User: The target is a DUF4251 domain-containing protein from Cytophagales: MMKQLLWGIVFFVGLSSQSVFAQKCNMKQFKDKCVTALQRQRGYTFLKSYPLDGQGGVKKKIKYSYILSRGNTYLLTMANRRADAKGISVTITTSSGKTLLSSYDESKKKFHAVVGFKPKVTGIYYFTFEFQNTRNYCAASVLGFKR
The starting design is a 74-residue minibinder: GPDDDEITDDEIAEIRRGAEEYLRENGRSGDPVMVAAARLMLRLVNRGDRDIDRAMRDFHANVAAALERALRSQ

Predicted structure:
Amino acid sequence: MMKQLLWGIVFFVGLSSQSVFAQKCNMKQFKDKCVTALQRQRGYTFLKSYPLDGQGGVKKKIKYSYILSRGNTYLLTMANRRADAKGISVTITTSSGKTLLSSYDESKKKFHAVVGFKPKVTGIYYFTFEFQNTRNYCAASVLGFKR
Amino acid sequence: GPDDDEITDDEIAEIRRGAEEYLRENGRSGDPVMVAAARLMLRLVNRGDRDIDRAMRDFHANVAAALERALRSQ
Repeated sequence: MMKQLLWGIVFFVGLSSQSVFAQKCNMKQFKDKCVTALQRQRGYTFLKSYPLDGQGGVKKKIKYSYILSRGNTYLLTMANRRADAKGISVTITTSSGKTLLSSYDESKKKFHAVVGFKPKVTGIYYFTFEFQNTRNYCAASVLGFKR
Repeated sequence: GPDDDEITDDEIAEIRRGAEEYLRENGRSGDPVMVAAARLMLRLVNRGDRDIDRAMRDFHANVAAALERALRSQ
């Protein structure tokens, strides 16, 4: 840091205050990307959208639930400002807490923006979304199903 | 086939536990669709109904149809 900061300390304090206006997480554009991605998959019908507002990093994990039925196939699509929804993952767990899958491939350090799941048992499932390796805390997800 | 996959007693116990826990935590403030679904599951489980899978597939189809109708009417 340059020592000239002594001359502008009051000025820098004022600048910091003026930059407090963080933009709101505009999830609509990401929801729209999620719906488009779902529509590219043949036979999937929209069920639910999930806002993923990490509030500037205060919420690193956001948990939702849905009842899934054996006999249907489900898709979760995710989108943020980055390609392939980099920085956002979902983990799907059963009501007893058993992890069934994750959209983040740890061995390849790769995010997948679309994950499919065919439940073996009808029941309540939990979707835990996590912001990982990112400062991008604004995303959306969409759930669709196919018979 | 799919009919060979009748719900086991262990699966019924898991469905009951999961639905009861969901309603305990979310019954007043949760998503109304999820609350209704969890209550339906408990009703079916408590009366020994073996058609839980079909009932929940119908539930999903009904939700999807309602959403499509709402989108067309906006």
How does it sit on the target?

Reply: Its helices cover several strands and the neighboring loops. The binder's M34, A37, M41 and M56 gather around target I67. Along helix 3, D53 and R57 hold the loop around target R70, H60 meets target Y74, and V63, A64 and L67 cover target F46, L47 and F145. All structures and effects on binding here are computed, not measured. Each mutant is compared with the parent, the best design so far.

User: Are I15→N and A64→M likely to reinforce the interaction?

Reply: No, they are predicted to undermine it severely. In the parent, I15 in helix 1 grazes target T122, and A64 in helix 3 rests on target F145. The mutant cannot be placed reliably. Methionine may crowd a snug spot, or asparagine may weaken helix 1.

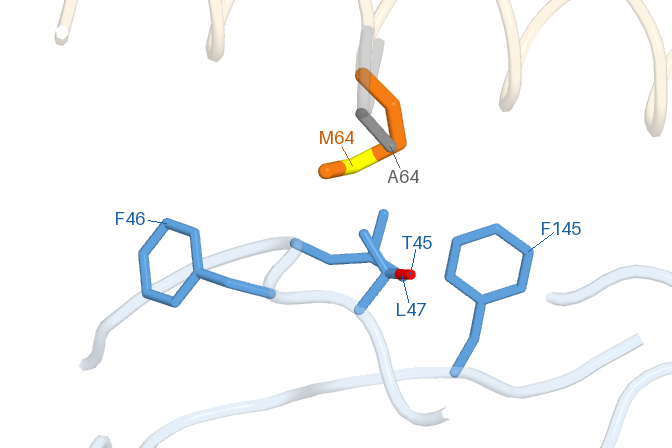
A64→M near target F46, L47 and F145, with the old side chain gray, the new one orange and target residues blue. Each close-up shows one of several predicted models, with close polar atoms joined by dashes; only those that persist from model to model count as bonds in the text.

User: Evaluate Y22→E with D53→N: better binder, worse or equivalent?

Reply: A worse binder, as modelled. Position 22 in helix 1 still touches target I124 and adds a hydrogen bond to target S65, but glutamate is probably a poorer partner for isoleucine than an aromatic ring. N53 keeps the hydrogen bond to target T122, while the salt bridge to target R70 and the backbone bond to target S69 pass to the binder's E11 and M56.

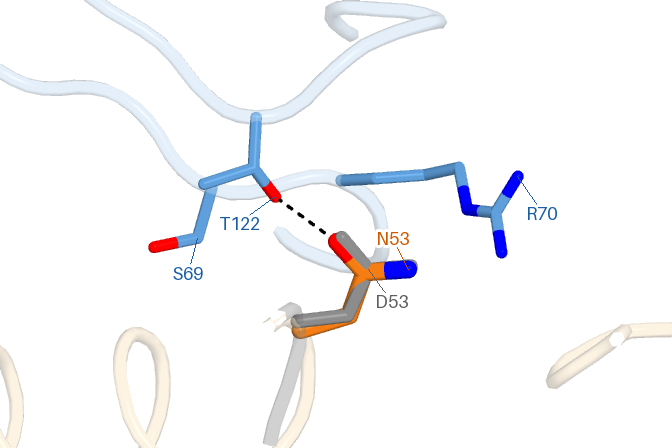
D53→N beside target S69, R70 and T122.

User: Imagine the parent with only D5→E and A64→F. How would its affinity compare?

Reply: Predicted affinity is far lower. D5, in the opening loop, makes a backbone hydrogen bond to target R70 in the parent, but the mutant has no dependable pose. Both mutants that enlarge A64 fare badly, suggesting little room against target F145, though each carries a second edit.

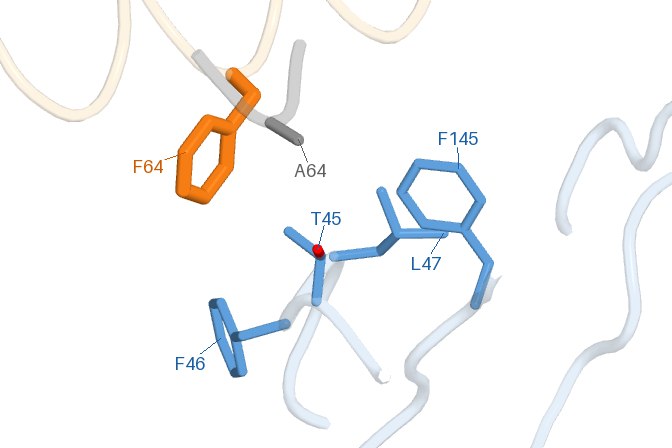
A64→F beside target F46, L47 and F145.

User: Is the mutant with D53→N and H60→N a poorer binder?

Reply: No, it is predicted to bind better, and it becomes the parent. H60 lies against target Y66, Y74 and F145. The smaller N60 gives up target Y66 and a bond to the backbone of target I67, and hydrogen-bonds to target N72 as well as Y74. With N53, the binder's E11 again takes over the salt bridge to target R70. A compact amide may suit the polar groups around position 60, although neither edit is tested alone.

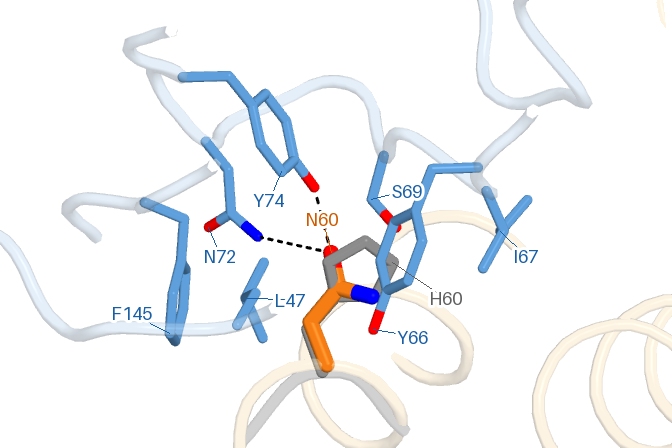
H60→N among target Y66, N72, Y74 and F145.

User: Are I15→M and V33→E likely to strengthen the interaction?

Reply: Yes, the prediction is stronger binding, and both edits carry forward. M15 settles against target T122, which isoleucine scarcely reaches. In helix 2, V33 only brushes target Y66, whereas E33 lies against it, hydrogen-bonds to it and forms a salt bridge with target K48. Both longer side chains seem to close gaps.

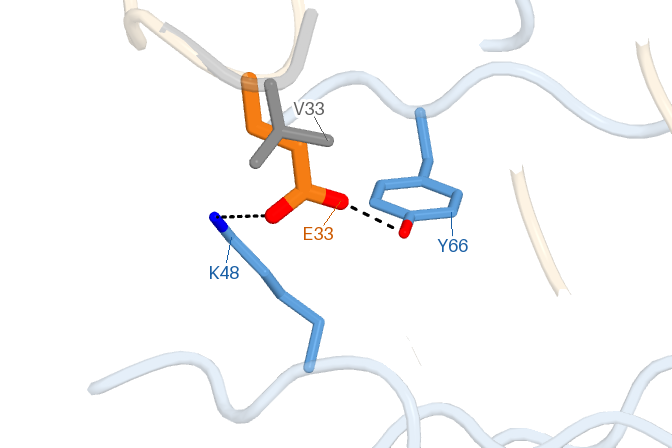
V33→E beside target K48 and Y66.

User: How do M34→A and N53→I rate: better, worse or equivalent?

Reply: Far worse in the prediction, with no trustworthy placement. Alanine cannot fill the space M34 occupies against target S65, Y66 and I124, and isoleucine's side chain cannot replace the hydrogen bond from N53 to target T122. Either loss could be responsible.

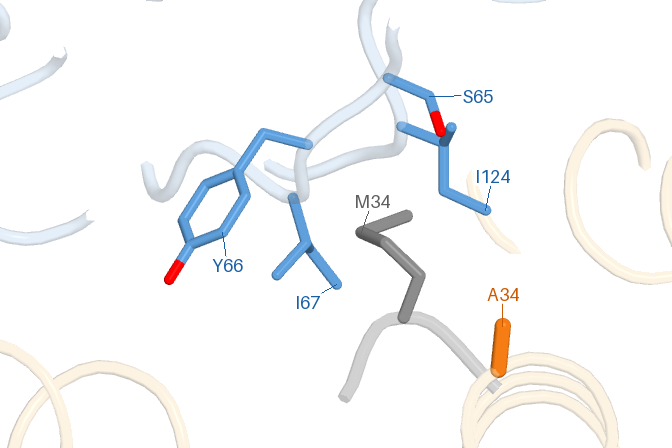
M34→A, laid onto the parent's pose, near target S65, Y66, I67 and I124.

User: Suppose the only edits are R17→T and M41→T. What happens to affinity?

Reply: It is expected to fall sharply. M41 in helix 2 spans target I67, G123 and I124, while the short threonine hardly reaches I67. Position 17 loses its faint contact with target S95 and S96, and helix 3 loses packing against target R70 and L47. A hollow in the hydrophobic center is a plausible cause, though threonine also suits helices poorly.

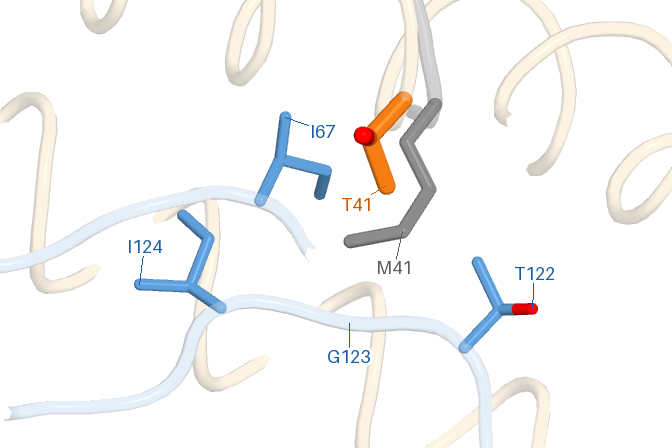
M41→T beside target I67, G123 and I124.

User: Do D5→A and L67→F make a poorer binder?

Reply: No, the computed binding is about the same, so the parent stays. A5 keeps the backbone hydrogen bond to target R70, which evidently needs no acidic side chain. F67 covers target F46 and L47 just as leucine does, and a new contact between the binder's D3 and target G71 brings no clear gain.

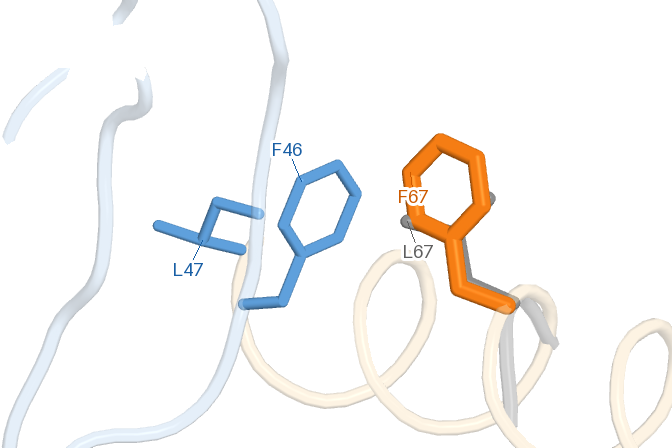
L67→F beside target F46 and L47.

User: Would Y22→Q and E33→W reinforce the interaction?

Reply: No, they are predicted to weaken it greatly, and no reliable pose emerges. Glutamine removes the ring that rests on target I124. Tryptophan removes the charge that pairs with target K48 and may be too bulky beside target Y66.

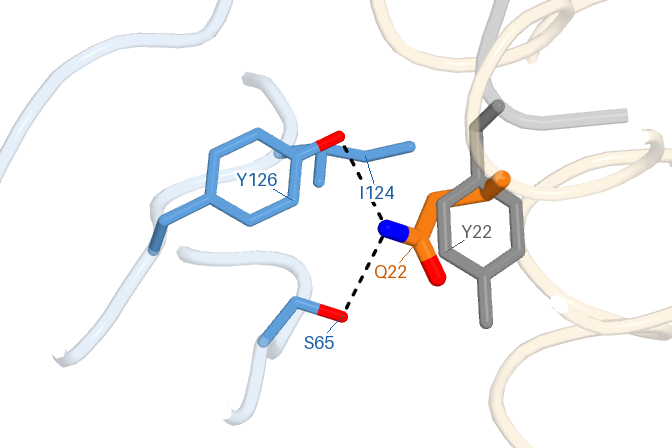
Y22→Q near target S65, I124 and Y126.

User: Evaluate Y22→L with M56→F against the parent.

Reply: A much worse binder by prediction, with its placement uncertain. In the parent, Y22 covers target I124, and M56 in helix 3 fits against target I67 and T122. Both replacements are hydrophobic, so shape may be the issue: leucine is shorter than tyrosine, and a rigid ring may not fit where methionine bends.

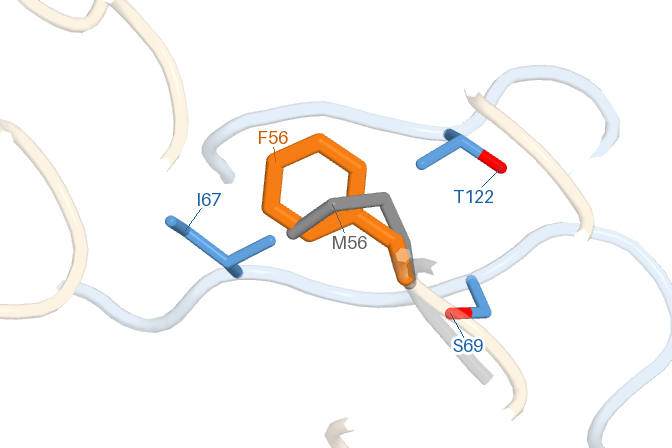
M56→F beside target I67, S69 and T122.

User: Picture the parent with M34→H and N60→P. How does affinity compare?

Reply: The modelled affinity is much lower, and the pose is unresolved. Histidine puts a polar ring where M34 meets target Y66 and I124. Proline lacks the amide through which N60 can bond to target I67, S69, N72 and Y74, and it probably distorts helix 3.

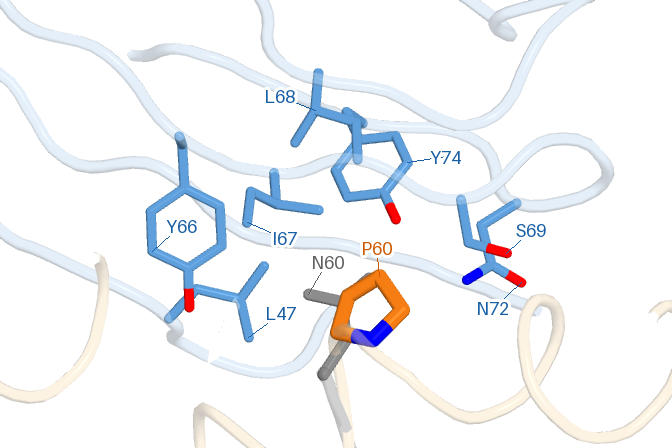
N60→P among target I67, S69, N72 and Y74.

User: Is the mutant with I7→N and G18→A a poorer binder than the parent?

Reply: No, it is a better one in the prediction, and it becomes the parent. The contacts do not explain why: before and after, loop position 7 only skims target R70, and position 18 only skims target S95 and I124. Elsewhere, D3 gains target G71 and M41 loses target G123. Alanine may steady helix 1, since it favors a helix more than glycine does.

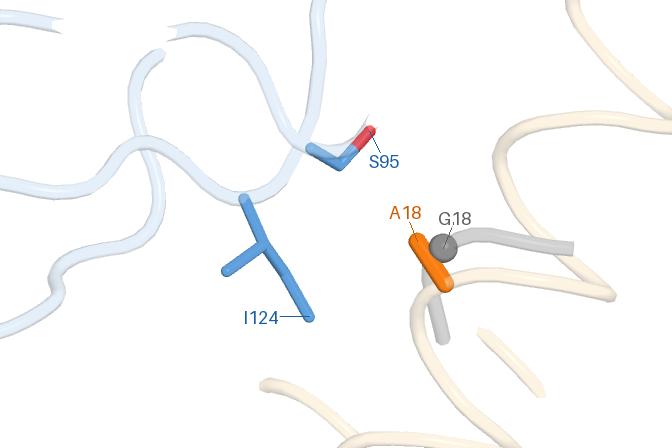
G18→A near target S95 and I124.

User: Is the interaction likely to be reinforced by M34→W and M56→L?

Reply: No, it is expected to suffer badly, and no credible pose is found. Both methionines touch target I67 in the parent, with M34 also reaching target S65, Y66 and I124. Bulky tryptophan and branched leucine may follow this surface less well than flexible, unbranched chains.

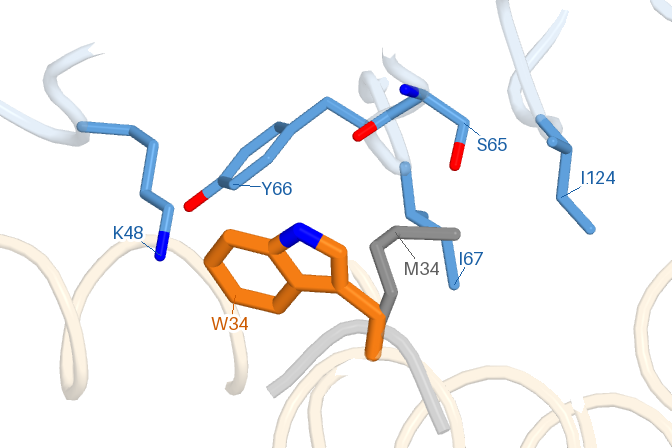
M34→W among target S65, Y66, I67 and I124.

User: Better, worse or equivalent: E33→P with L67→F?

Reply: Far worse, as computed. P33 loses the salt bridge to target K48 and all steady contact with target Y66, while F67 keeps target F46 but loses L47. Since L67→F is tolerated alongside D5→A, suspicion falls mainly on the proline.

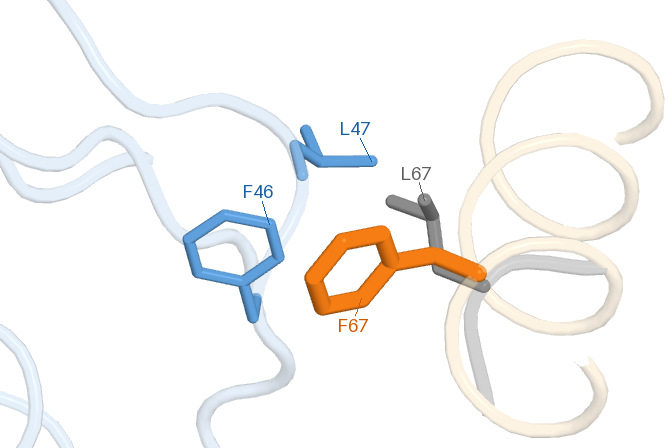
L67→F next to target F46 and L47.

User: Imagine changing only M34→L and N60→L. Where would affinity stand?

Reply: Below the parent's, according to the prediction. L34 retains target S65, Y66 and I67 but misses I124. L60 touches target Y66 and gives up the hydrogen bonds to target I67, S69 and Y74. The binder's M41 and F59 also leave target I67. This suggests that position 60 needs polarity, though the two edits cannot be separated.

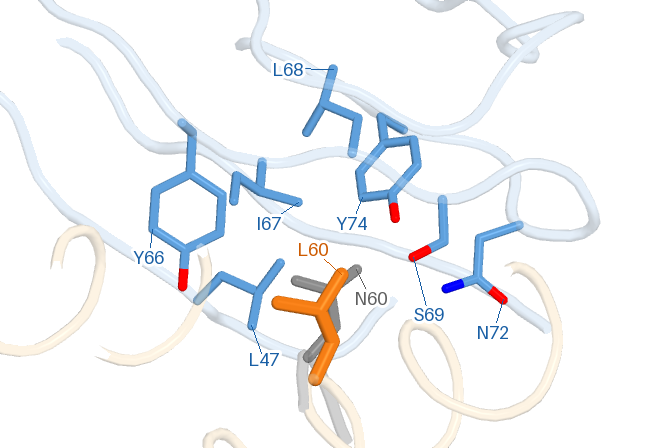
N60→L among target Y66, I67, S69 and Y74.

User: Do D5→Y and R57→N give a poorer binder?

Reply: Yes, predicted binding is poorer. Y5 leans on target R70 but loses the backbone hydrogen bond. In helix 3, R57 stretches along the target loop from S69 to N72. The shorter N57 holds target S69 and bonds to N72, but misses target G71 and the backbone of R70, so arginine's reach may matter.

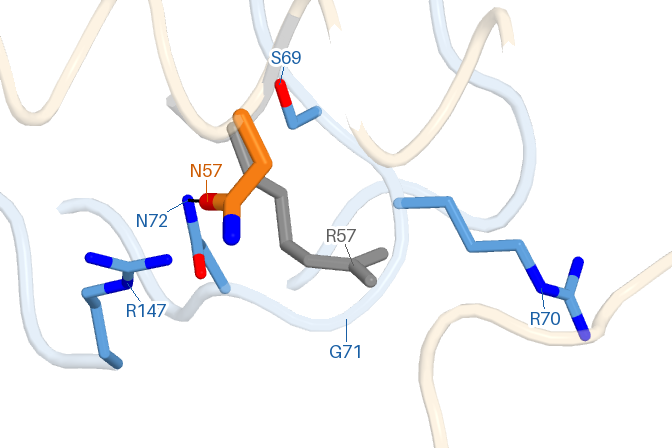
R57→N beside target S69, R70, G71 and N72.

User: Are N60→P and V63→R likely to strengthen the interaction?

Reply: No, a large loss is predicted. P60 touches target L47 but makes none of asparagine's hydrogen bonds. R63 gives up valine's hydrophobic contact with that same leucine and finds no stable partner. The binder's R57 also loses its hold on target S69 and R70, consistent with a disturbed helix 3.

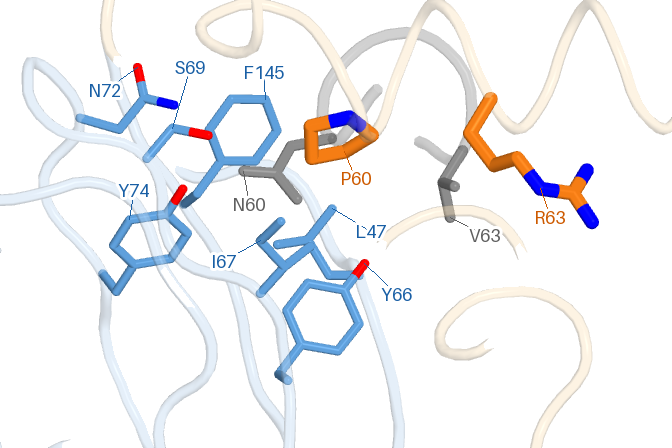
N60→P and V63→R near target L47, I67, S69 and Y74.

User: Evaluate E33→R with M34→E: better, worse or equivalent?

Reply: Much worse, as modelled. R33 makes no lasting contact, perhaps because target K48 repels it. E34 takes over that salt bridge and still touches target Y66, but abandons target S65, I67 and I124. The binder's M56 and F59 lose target I67 too. Moving the acid along by one position seems to preserve the charge pair at the expense of central packing.

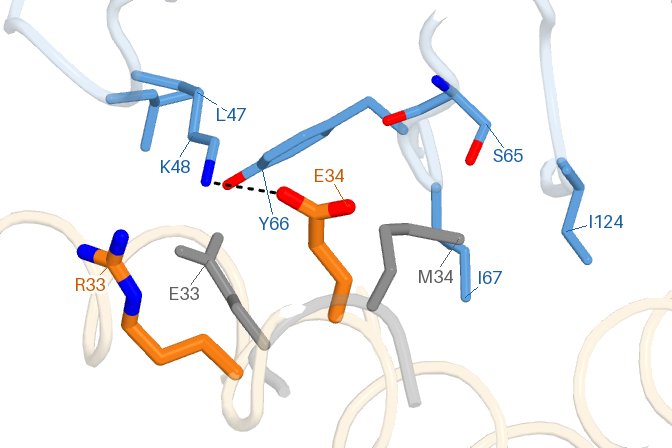
E33→R and M34→E near target K48, Y66, I67 and I124.

User: Which design is best overall?

Reply: The one carrying I7→N, I15→M, G18→A, V33→E, D53→N and H60→N. It is predicted to bind far better than the start, with a confidently modelled interface.

Its sequence is: GPDDDENTDDEIAEMRRAAEEYLRENGRSGDPEMVAAARLMLRLVNRGDRDINRAMRDFNANVAAALERALRSQ

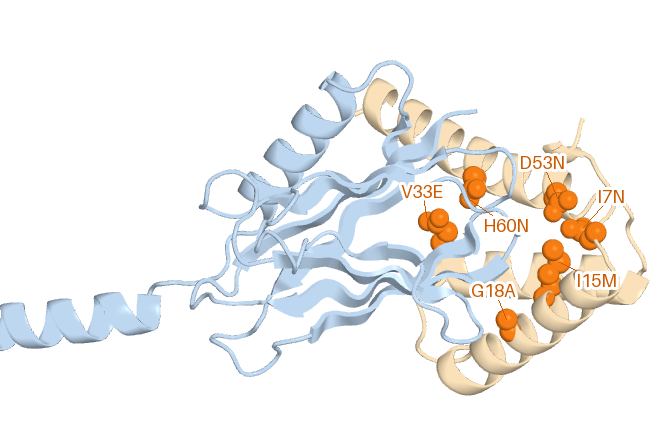
The final complex, with the target pale blue, the binder pale orange and side chains that differ from the start as orange spheres.

User: What does this target want from a binder?

Reply: The predictions favor a flexible hydrophobic center, with the binder's M34, M41 and M56 around target I67, flanked by M15 on target T122 and aromatic Y22 on target I124. Nonpolar side chains at binder positions 63 and 67 and a small one at 64 cover target L47, F46 and F145.

Around these patches, they favor well-matched polar groups: an acid at 33 for target K48 and Y66, amides at 53 and 60 for target T122, S69 and Y74, and a long arginine at 57 along the loop bearing target R70, whose charge pairs with the binder's E11.

Because the edits come in pairs, each preference is an inference. Taken together, the predictions argue against replacing the central methionines, adding bulk at 64, removing the acid at 33, or putting proline at 33 or 60.